Interviewer: What surface of the target does this nanobody cover?

Designer: It covers several strands and neighbouring loops of an L,D-TPase catalytic domain-containing protein from Paracoccaceae. All structures and binding effects here are computed, and it would take experiments to confirm them.

Interviewer: The target sequence is: MMRPVLAFALMLALCLPAPSAQANINASSPEITQLLLDKSERTLYLLNGRTAVRKYRVDLGTNPEGHKRFRGDGRTPEGLYYITHRNPNSNFFLSLGISYPNAADRAHARRQGRDPGGDIFIHGRGARVQNPPPDWTRGCAAVTDSEMAEIFDLVRPGTPIFIKP

The starting nanobody is: QWQLVESGGGLVQAGGSLRLSCTASGFAFSKAVMGWYRQTAGNEREWVALIFPGGFIIYADSVKGRFTISRDNAKNTVYLQMNSLKPEDTAVYYCTAIVPILRGRTQEEYWGQGTPVTVSS

The predicted pose of the binder on its target:
Amino acid sequence: MMRPVLAFALMLALCLPAPSAQANINASSPEITQLLLDKSERTLYLLNGRTAVRKYRVDLGTNPEGHKRFRGDGRTPEGLYYITHRNPNSNFFLSLGISYPNAADRAHARRQGRDPGGDIFIHGRGARVQNPPPDWTRGCAAVTDSEMAEIFDLVRPGTPIFIKP
Amino acid sequence: QWQLVESGGGLVQAGGSLRLSCTASGFAFSKAVMGWYRQTAGNEREWVALIFPGGFIIYADSVKGRFTISRDNAKNTVYLQMNSLKPEDTAVYYCTAIVPILRGRTQEEYWGQGTPVTVSS
Repeated sequence: MMRPVLAFALMLALCLPAPSAQANINASSPEITQLLLDKSERTLYLLNGRTAVRKYRVDLGTNPEGHKRFRGDGRTPEGLYYITHRNPNSNFFLSLGISYPNAADRAHARRQGRDPGGDIFIHGRGARVQNPPPDWTRGCAAVTDSEMAEIFDLVRPGTPIFIKP
Repeated sequence: QWQLVESGGGLVQAGGSLRLSCTASGFAFSKAVMGWYRQTAGNEREWVALIFPGGFIIYADSVKGRFTISRDNAKNTVYLQMNSLKPEDTAVYYCTAIVPILRGRTQEEYWGQGTPVTVSS
């Protein structure tokens, strides 16, 4: 008599803790901690810590040497910036905003009575740009649409970018 | 309120060494890009070394191989070890912290007061 008591105690022992089998779900997209745009190499690196995870050939502005100072100078900025926002509705397919002008850029332009410009992005080509010449932008860093889709998926607003001469 | 407190500057003979320190408070140090800039009289500030939250490091070509930047997130401190100093390294050295602000699409740039370094020949 009282086999139900042993079965009841055995049923309580079957209340196991939560499973720990979620380790494999961490093997997804790599984390990107910063970007490096090397202007002289025409290369954009997506980095995780010290490791280059991705690299892409980029086109720069039509005046690709030297730091952007003013609106319309065709230059790509140099220095430390960050990714400001994501735009999935770009005329260039997809784009990520870069935080040009920074405080120093604005101050330099103000001393000259000039407009520093803005609207600097990493972007694709979109439907209207086919077979562009090298360095075809007004100052943005451009990749192919397929490359931009990957960058857009991997890079978040707030990510730092260093733009090296 | 944020704070950057620099120390370790001074007068040194050419070929000598100095170690600069910068202790931070009032912001998320471990998330900041930390670095050192320098300024000579009559010139704009120029970057010297930057260290990113994930440990990626960039040096100016003029200091590569002689200067070493490091950070200790537990102490909220960034260091610049300056070896093989040259008279042209004479400058005011500034600690900087750059913290991205997602809203408003700007970054916060914090600067220390500067610490003078003089390298005599």

Numbering runs sequentially along each chain, not by an antibody scheme. What does p.Glu109Gln do?

Designer: The binder's Glu109, in CDR3, only grazes target Asn102 and Ala103. The mutation is predicted to be advantageous, and this variant becomes the current lead. The pose shifts: Gln109 meets target Leu80, binder Trp47 reaches target Lys164, and binder Phe56 and Ile58 reach target Leu36. Binder Glu44 loses its salt bridge to target Arg111, and Phe56 leaves target Gln34. A neutral amide probably sits beside leucine more easily than a charge does.

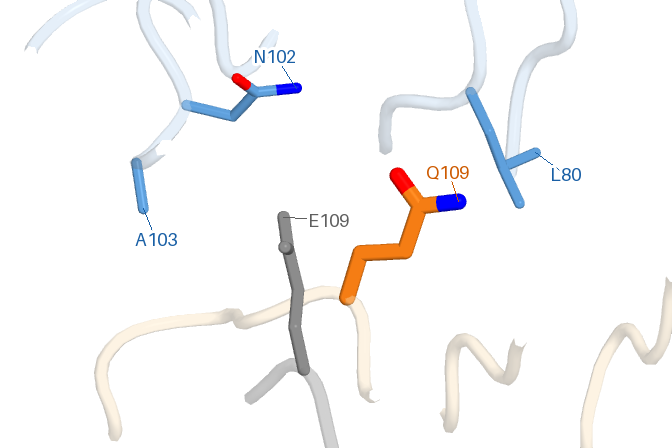
The p.Glu109Gln site, with the old side chain gray, the new one orange, and target Leu80, Asn102 and Ala103 blue. Dashes in these pictures mark polar contacts in a single prediction; a bond that most other predictions lack is treated as absent in the text.

Interviewer: And p.Ile98Phe, in the same loop?

Designer: Ile98 rests against target Leu80 and Tyr81. Phenylalanine is predicted to be highly advantageous and is carried forward. It keeps both contacts and adds target Tyr82 and Pro160, while binder Val33 loses touch with that proline. The broad ring seems to fill this hydrophobic patch more completely.

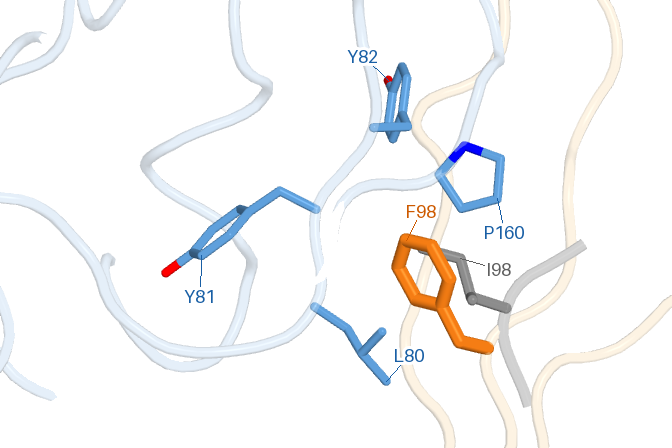
Mutation p.Ile98Phe beside target Leu80, Tyr81, Tyr82 and Pro160.

Interviewer: What happens with p.Phe98Arg?

Designer: This replaces the ring spanning target Leu80, Tyr81, Tyr82 and Pro160, and the predicted effect is severely damaging. Arginine hydrogen-bonds to the backbone of Leu80 and Tyr81 but packs only against Leu80. Those bonds probably cannot repay the lost packing and the cost of partly burying a charge.

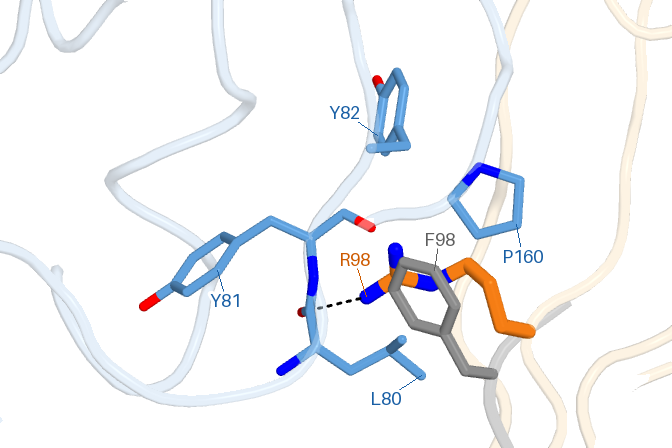
Mutation p.Phe98Arg with target Leu80, Tyr81, Tyr82 and Pro160.

Interviewer: How about p.Ala28Thr, in CDR1?

Designer: Ala28 has no lasting contact with the target. Threonine is predicted to be tolerated, with no real change, so the current lead stays. It makes no consistent contact either, which likely explains the indifference.

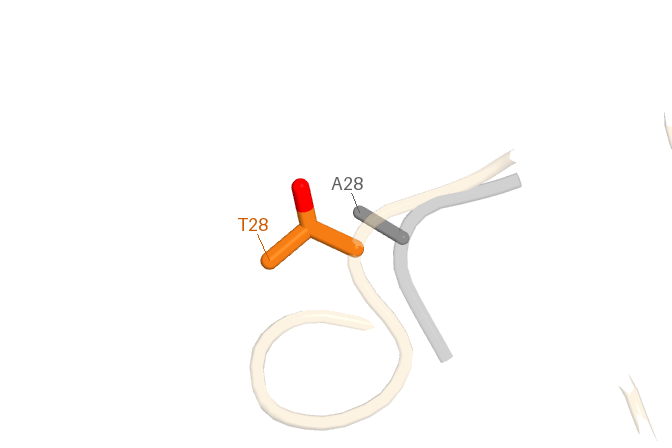
The p.Ala28Thr site, with no target residue near enough to draw.

Interviewer: What about the pair p.Ile58Phe/p.Gln107Ala?

Designer: Ile58, in CDR2, lies against target Leu36, Phe162 and Lys164, and Gln107, in CDR3, against target Tyr82. Together the mutations are predicted to be very damaging. The variant has no reliable placement, so its contacts cannot be read. A ring at 58 might crowd the strands, but this pair alone cannot assign blame.

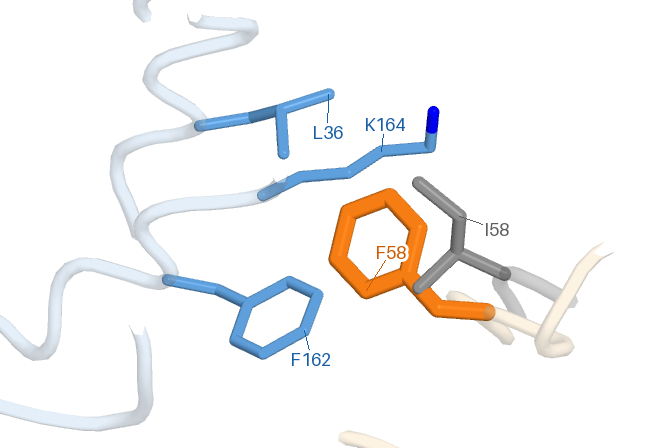
Mutation p.Ile58Phe near target Leu36, Phe162 and Lys164.

Interviewer: How does p.Phe56Tyr fare?

Designer: Phe56, in CDR2, touches target Leu36, Leu47 and Arg50. Adding the hydroxyl is predicted to be damaging, so phenylalanine stays. Tyrosine has the same partners, leaving the result unexplained by contacts. Perhaps the hydroxyl sheds water without finding a hydrogen bond in return.

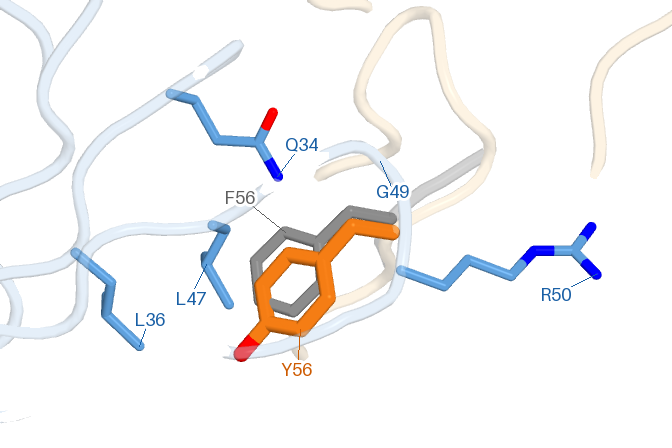
Mutation p.Phe56Tyr among target Gln34, Leu36, Leu47 and Arg50.

Interviewer: And p.Leu50Asp?

Designer: The binder's Leu50, in CDR2, nestles against target Leu80 and Phe162. Aspartate is predicted to be highly damaging, and no dependable pose emerges. A short, charged side chain would plausibly both remove packing and strand a carboxylate against nonpolar groups.

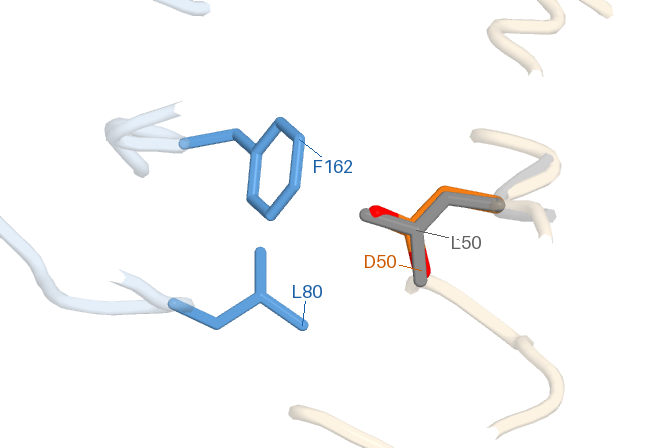
Mutation p.Leu50Asp laid onto the current lead's pose, with target Leu80 and Phe162.

Interviewer: What comes of p.Phe52Thr?

Designer: In the current lead, this CDR2 ring leans on target Gln34. The prediction for threonine is strongly damaging, again with an uncertain pose. That is more than the modest contact would suggest, so the ring may also support the shape of its loop.

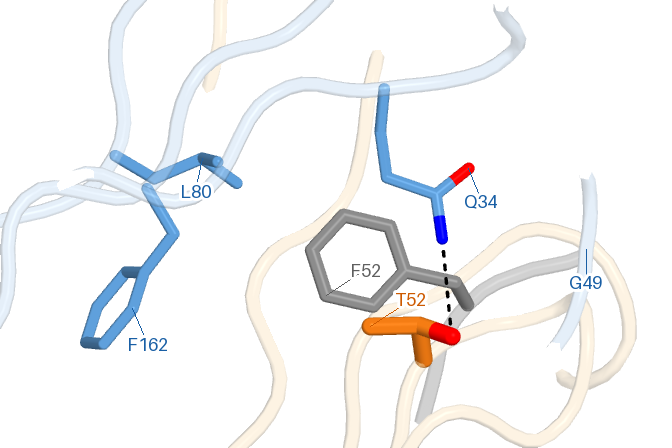
Mutation p.Phe52Thr with target Gln34, Gly49, Leu80 and Phe162.

Interviewer: Back in CDR3, what does p.Phe98Val do?

Designer: Phe98 covers target Leu80, Tyr81, Tyr82 and Pro160, and exchanging it for valine is predicted to be very damaging. Valine reaches only Leu80. Binder Val33 and Phe52 pick up target Pro160, and binder Ile101 picks up target Tyr82, without making good the loss. Hydrophobicity alone appears insufficient here, and the ring's reach probably matters too.

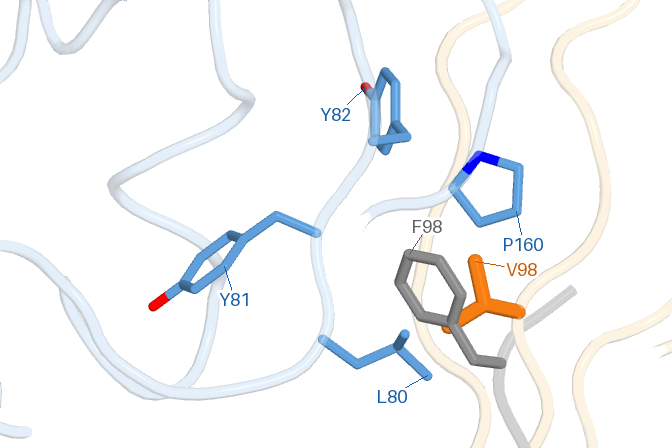
Mutation p.Phe98Val beside target Leu80, Tyr81, Tyr82 and Pro160.

Interviewer: And p.Gly55Ala?

Designer: The backbone of Gly55, in CDR2, hydrogen-bonds to target Arg50. Alanine is predicted to be tolerated but brings no gain, so it is not kept. It merely brushes Arg50, suggesting that the hydrogen bond contributes little.

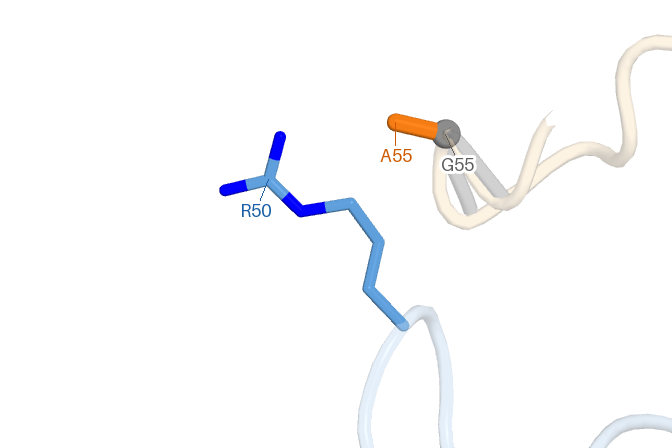
Mutation p.Gly55Ala next to target Arg50.

Interviewer: What is the result of p.Leu50Met/p.Phe98Tyr?

Designer: Binder Leu50 touches target Leu80 and Phe162, while Phe98 touches target Leu80, Tyr81, Tyr82 and Pro160. The combination is predicted to be severely damaging. Met50 loses Leu80, and Tyr98 loses Tyr81 while hydrogen-bonding to the backbone of target Gly158. Binder Glu44 also switches its salt bridge from target Arg69 to Arg111. Either mutation could disturb a close fit, and their effects cannot be separated.

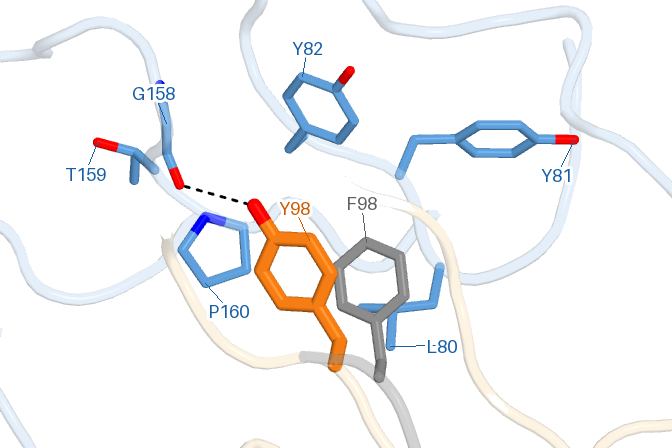
Mutation p.Phe98Tyr with target Leu80, Tyr81, Tyr82, Gly158 and Pro160.

Interviewer: How about p.Val33Phe?

Designer: Val33, in CDR1, sits against target Leu80. Phenylalanine here is predicted to be strongly damaging. It keeps Leu80 and adds target Gln34 and Pro160, while binder Gly55 loses its hydrogen bond to target Arg50. That bond looked dispensable, so the contacts offer no clear explanation. The ring may crowd binder Phe52 and Phe98, which use the same target residues.

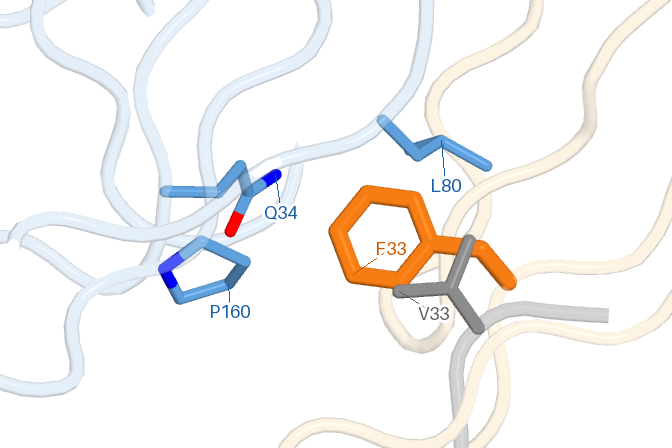
Mutation p.Val33Phe near target Gln34, Leu80 and Pro160.

Interviewer: What about p.Ile58Leu/p.Gln107Ala?

Designer: Ile58 contacts target Leu36, Phe162 and Lys164, and Gln107 contacts target Tyr82. This pair is predicted to be tolerated, about level with the current lead, which stays. Leu58 retains Leu36 and Phe162, and Ala107 still touches Tyr82. Since the earlier pair also carried Ala107, its damage points to Phe58, probably too bulky where an aliphatic chain fits.

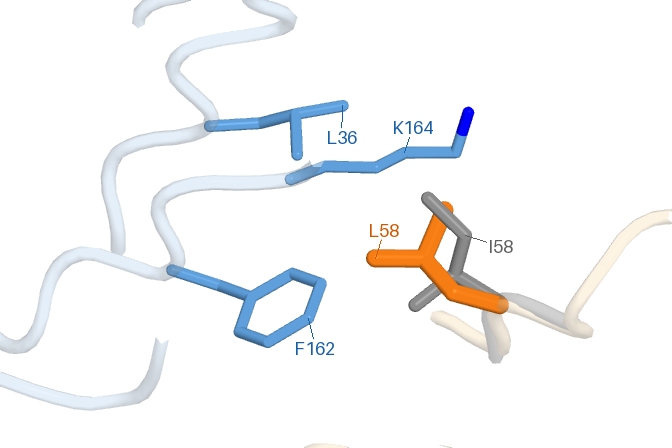
Mutation p.Ile58Leu with target Leu36, Phe162 and Lys164.

Interviewer: And p.Phe56Leu/p.Gln107Ala?

Designer: Phe56 lies along target Leu36, Leu47 and Arg50, with Gln107 on target Tyr82. The predicted effect is neutral, and neither mutation is adopted. Leu56 contacts target Gln34 instead, Ala107 holds Tyr82, and binder Glu44 loses its salt bridge to target Arg69. Leucine's new packing may offset what the ring provided.

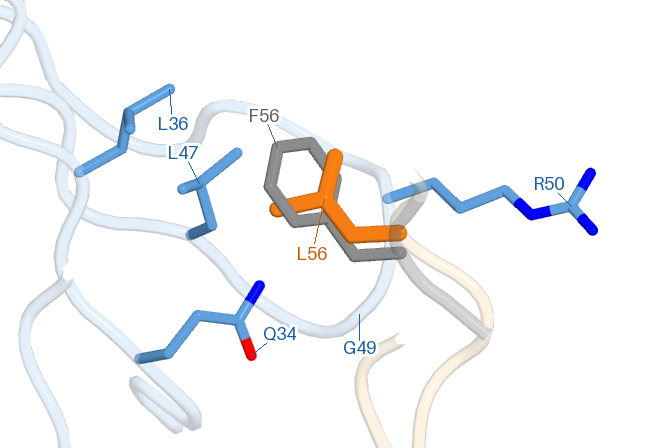
Mutation p.Phe56Leu among target Gln34, Leu36, Leu47 and Arg50.

Interviewer: How does p.Pro100Arg/p.Gln107Ala fare?

Designer: Pro100, in CDR3, makes no persistent target contact, while Gln107 rests on target Tyr82. The pair is predicted to be advantageous, and both mutations enter the current lead. Arg100 hydrogen-bonds to the backbone of target Pro157 and Gly158 and lies against Gly158. Binder Thr106 joins Ala107 in packing against Tyr82, while binder Val33 leaves target Leu80. Arginine is the likelier contributor, as its long side chain can carry hydrogen-bond donors to the loop's carbonyls.

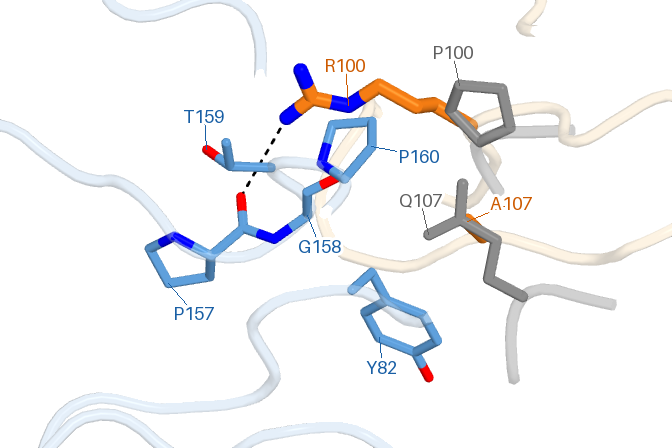
Mutations p.Pro100Arg/p.Gln107Ala with target Tyr82, Pro157, Gly158, Thr159 and Pro160.

Interviewer: What does p.Phe56Leu do on that background?

Designer: Phe56 still touches target Leu36, Leu47 and Arg50. Leucine is again predicted to be tolerated without benefit, so phenylalanine remains. As before, Leu56 moves to target Gln34, suggesting that this position accepts more than one nonpolar shape.

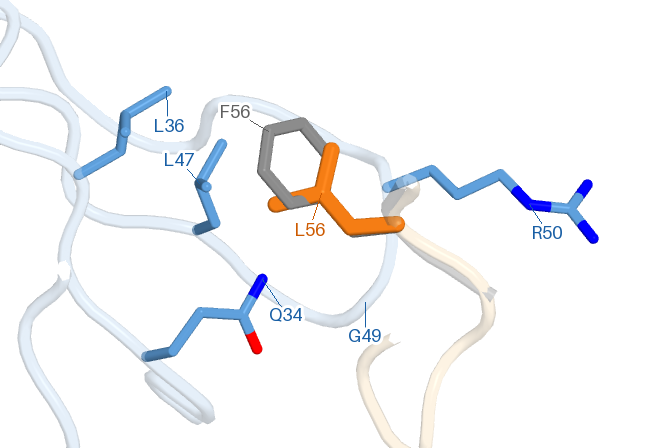
Mutation p.Phe56Leu beside target Gln34, Leu36, Leu47 and Arg50.

Interviewer: Which design comes out best overall?

Designer: The one carrying p.Ile98Phe/p.Pro100Arg/p.Gln107Ala/p.Glu109Gln. It is predicted to be far better than the start, with a confidently modelled interface.

Its sequence is: QWQLVESGGGLVQAGGSLRLSCTASGFAFSKAVMGWYRQTAGNEREWVALIFPGGFIIYADSVKGRFTISRDNAKNTVYLQMNSLKPEDTAVYYCTAFVRILRGRTAEQYWGQGTPVTVSS

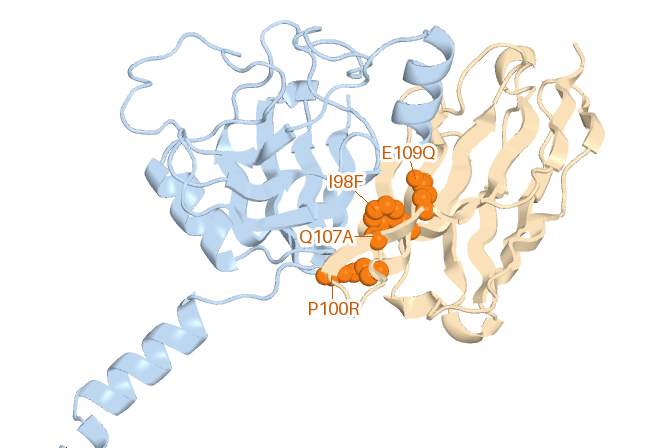
The whole final complex, with the target pale blue, the binder pale orange and side chains that differ from the start as orange spheres.

Interviewer: So what does this target want from a binder?

Designer: The predictions favor a closely fitted hydrophobic centre. Binder Phe98 covers target Leu80, Tyr81, Tyr82 and Pro160, and binder Leu50 bridges target Leu80 and Phe162. Binder Trp47 and an isoleucine or leucine at 58 also lie against Phe162. Nearby, they favor keeping Phe52 against target Gln34, with phenylalanine or leucine at 56.

Around that centre, they favor neutral glutamine at binder position 109 and arginine at 100 reaching the target backbone, here accompanied by alanine at 107. Positions 28 and 55 accept the small changes tried.

They argue against arginine or valine at 98, aspartate at 50, threonine at 52, tyrosine at 56, phenylalanine at 33 or 58, and Met50 combined with Tyr98. Extra contacts and hydrogen bonds appear to help only when the central packing is preserved.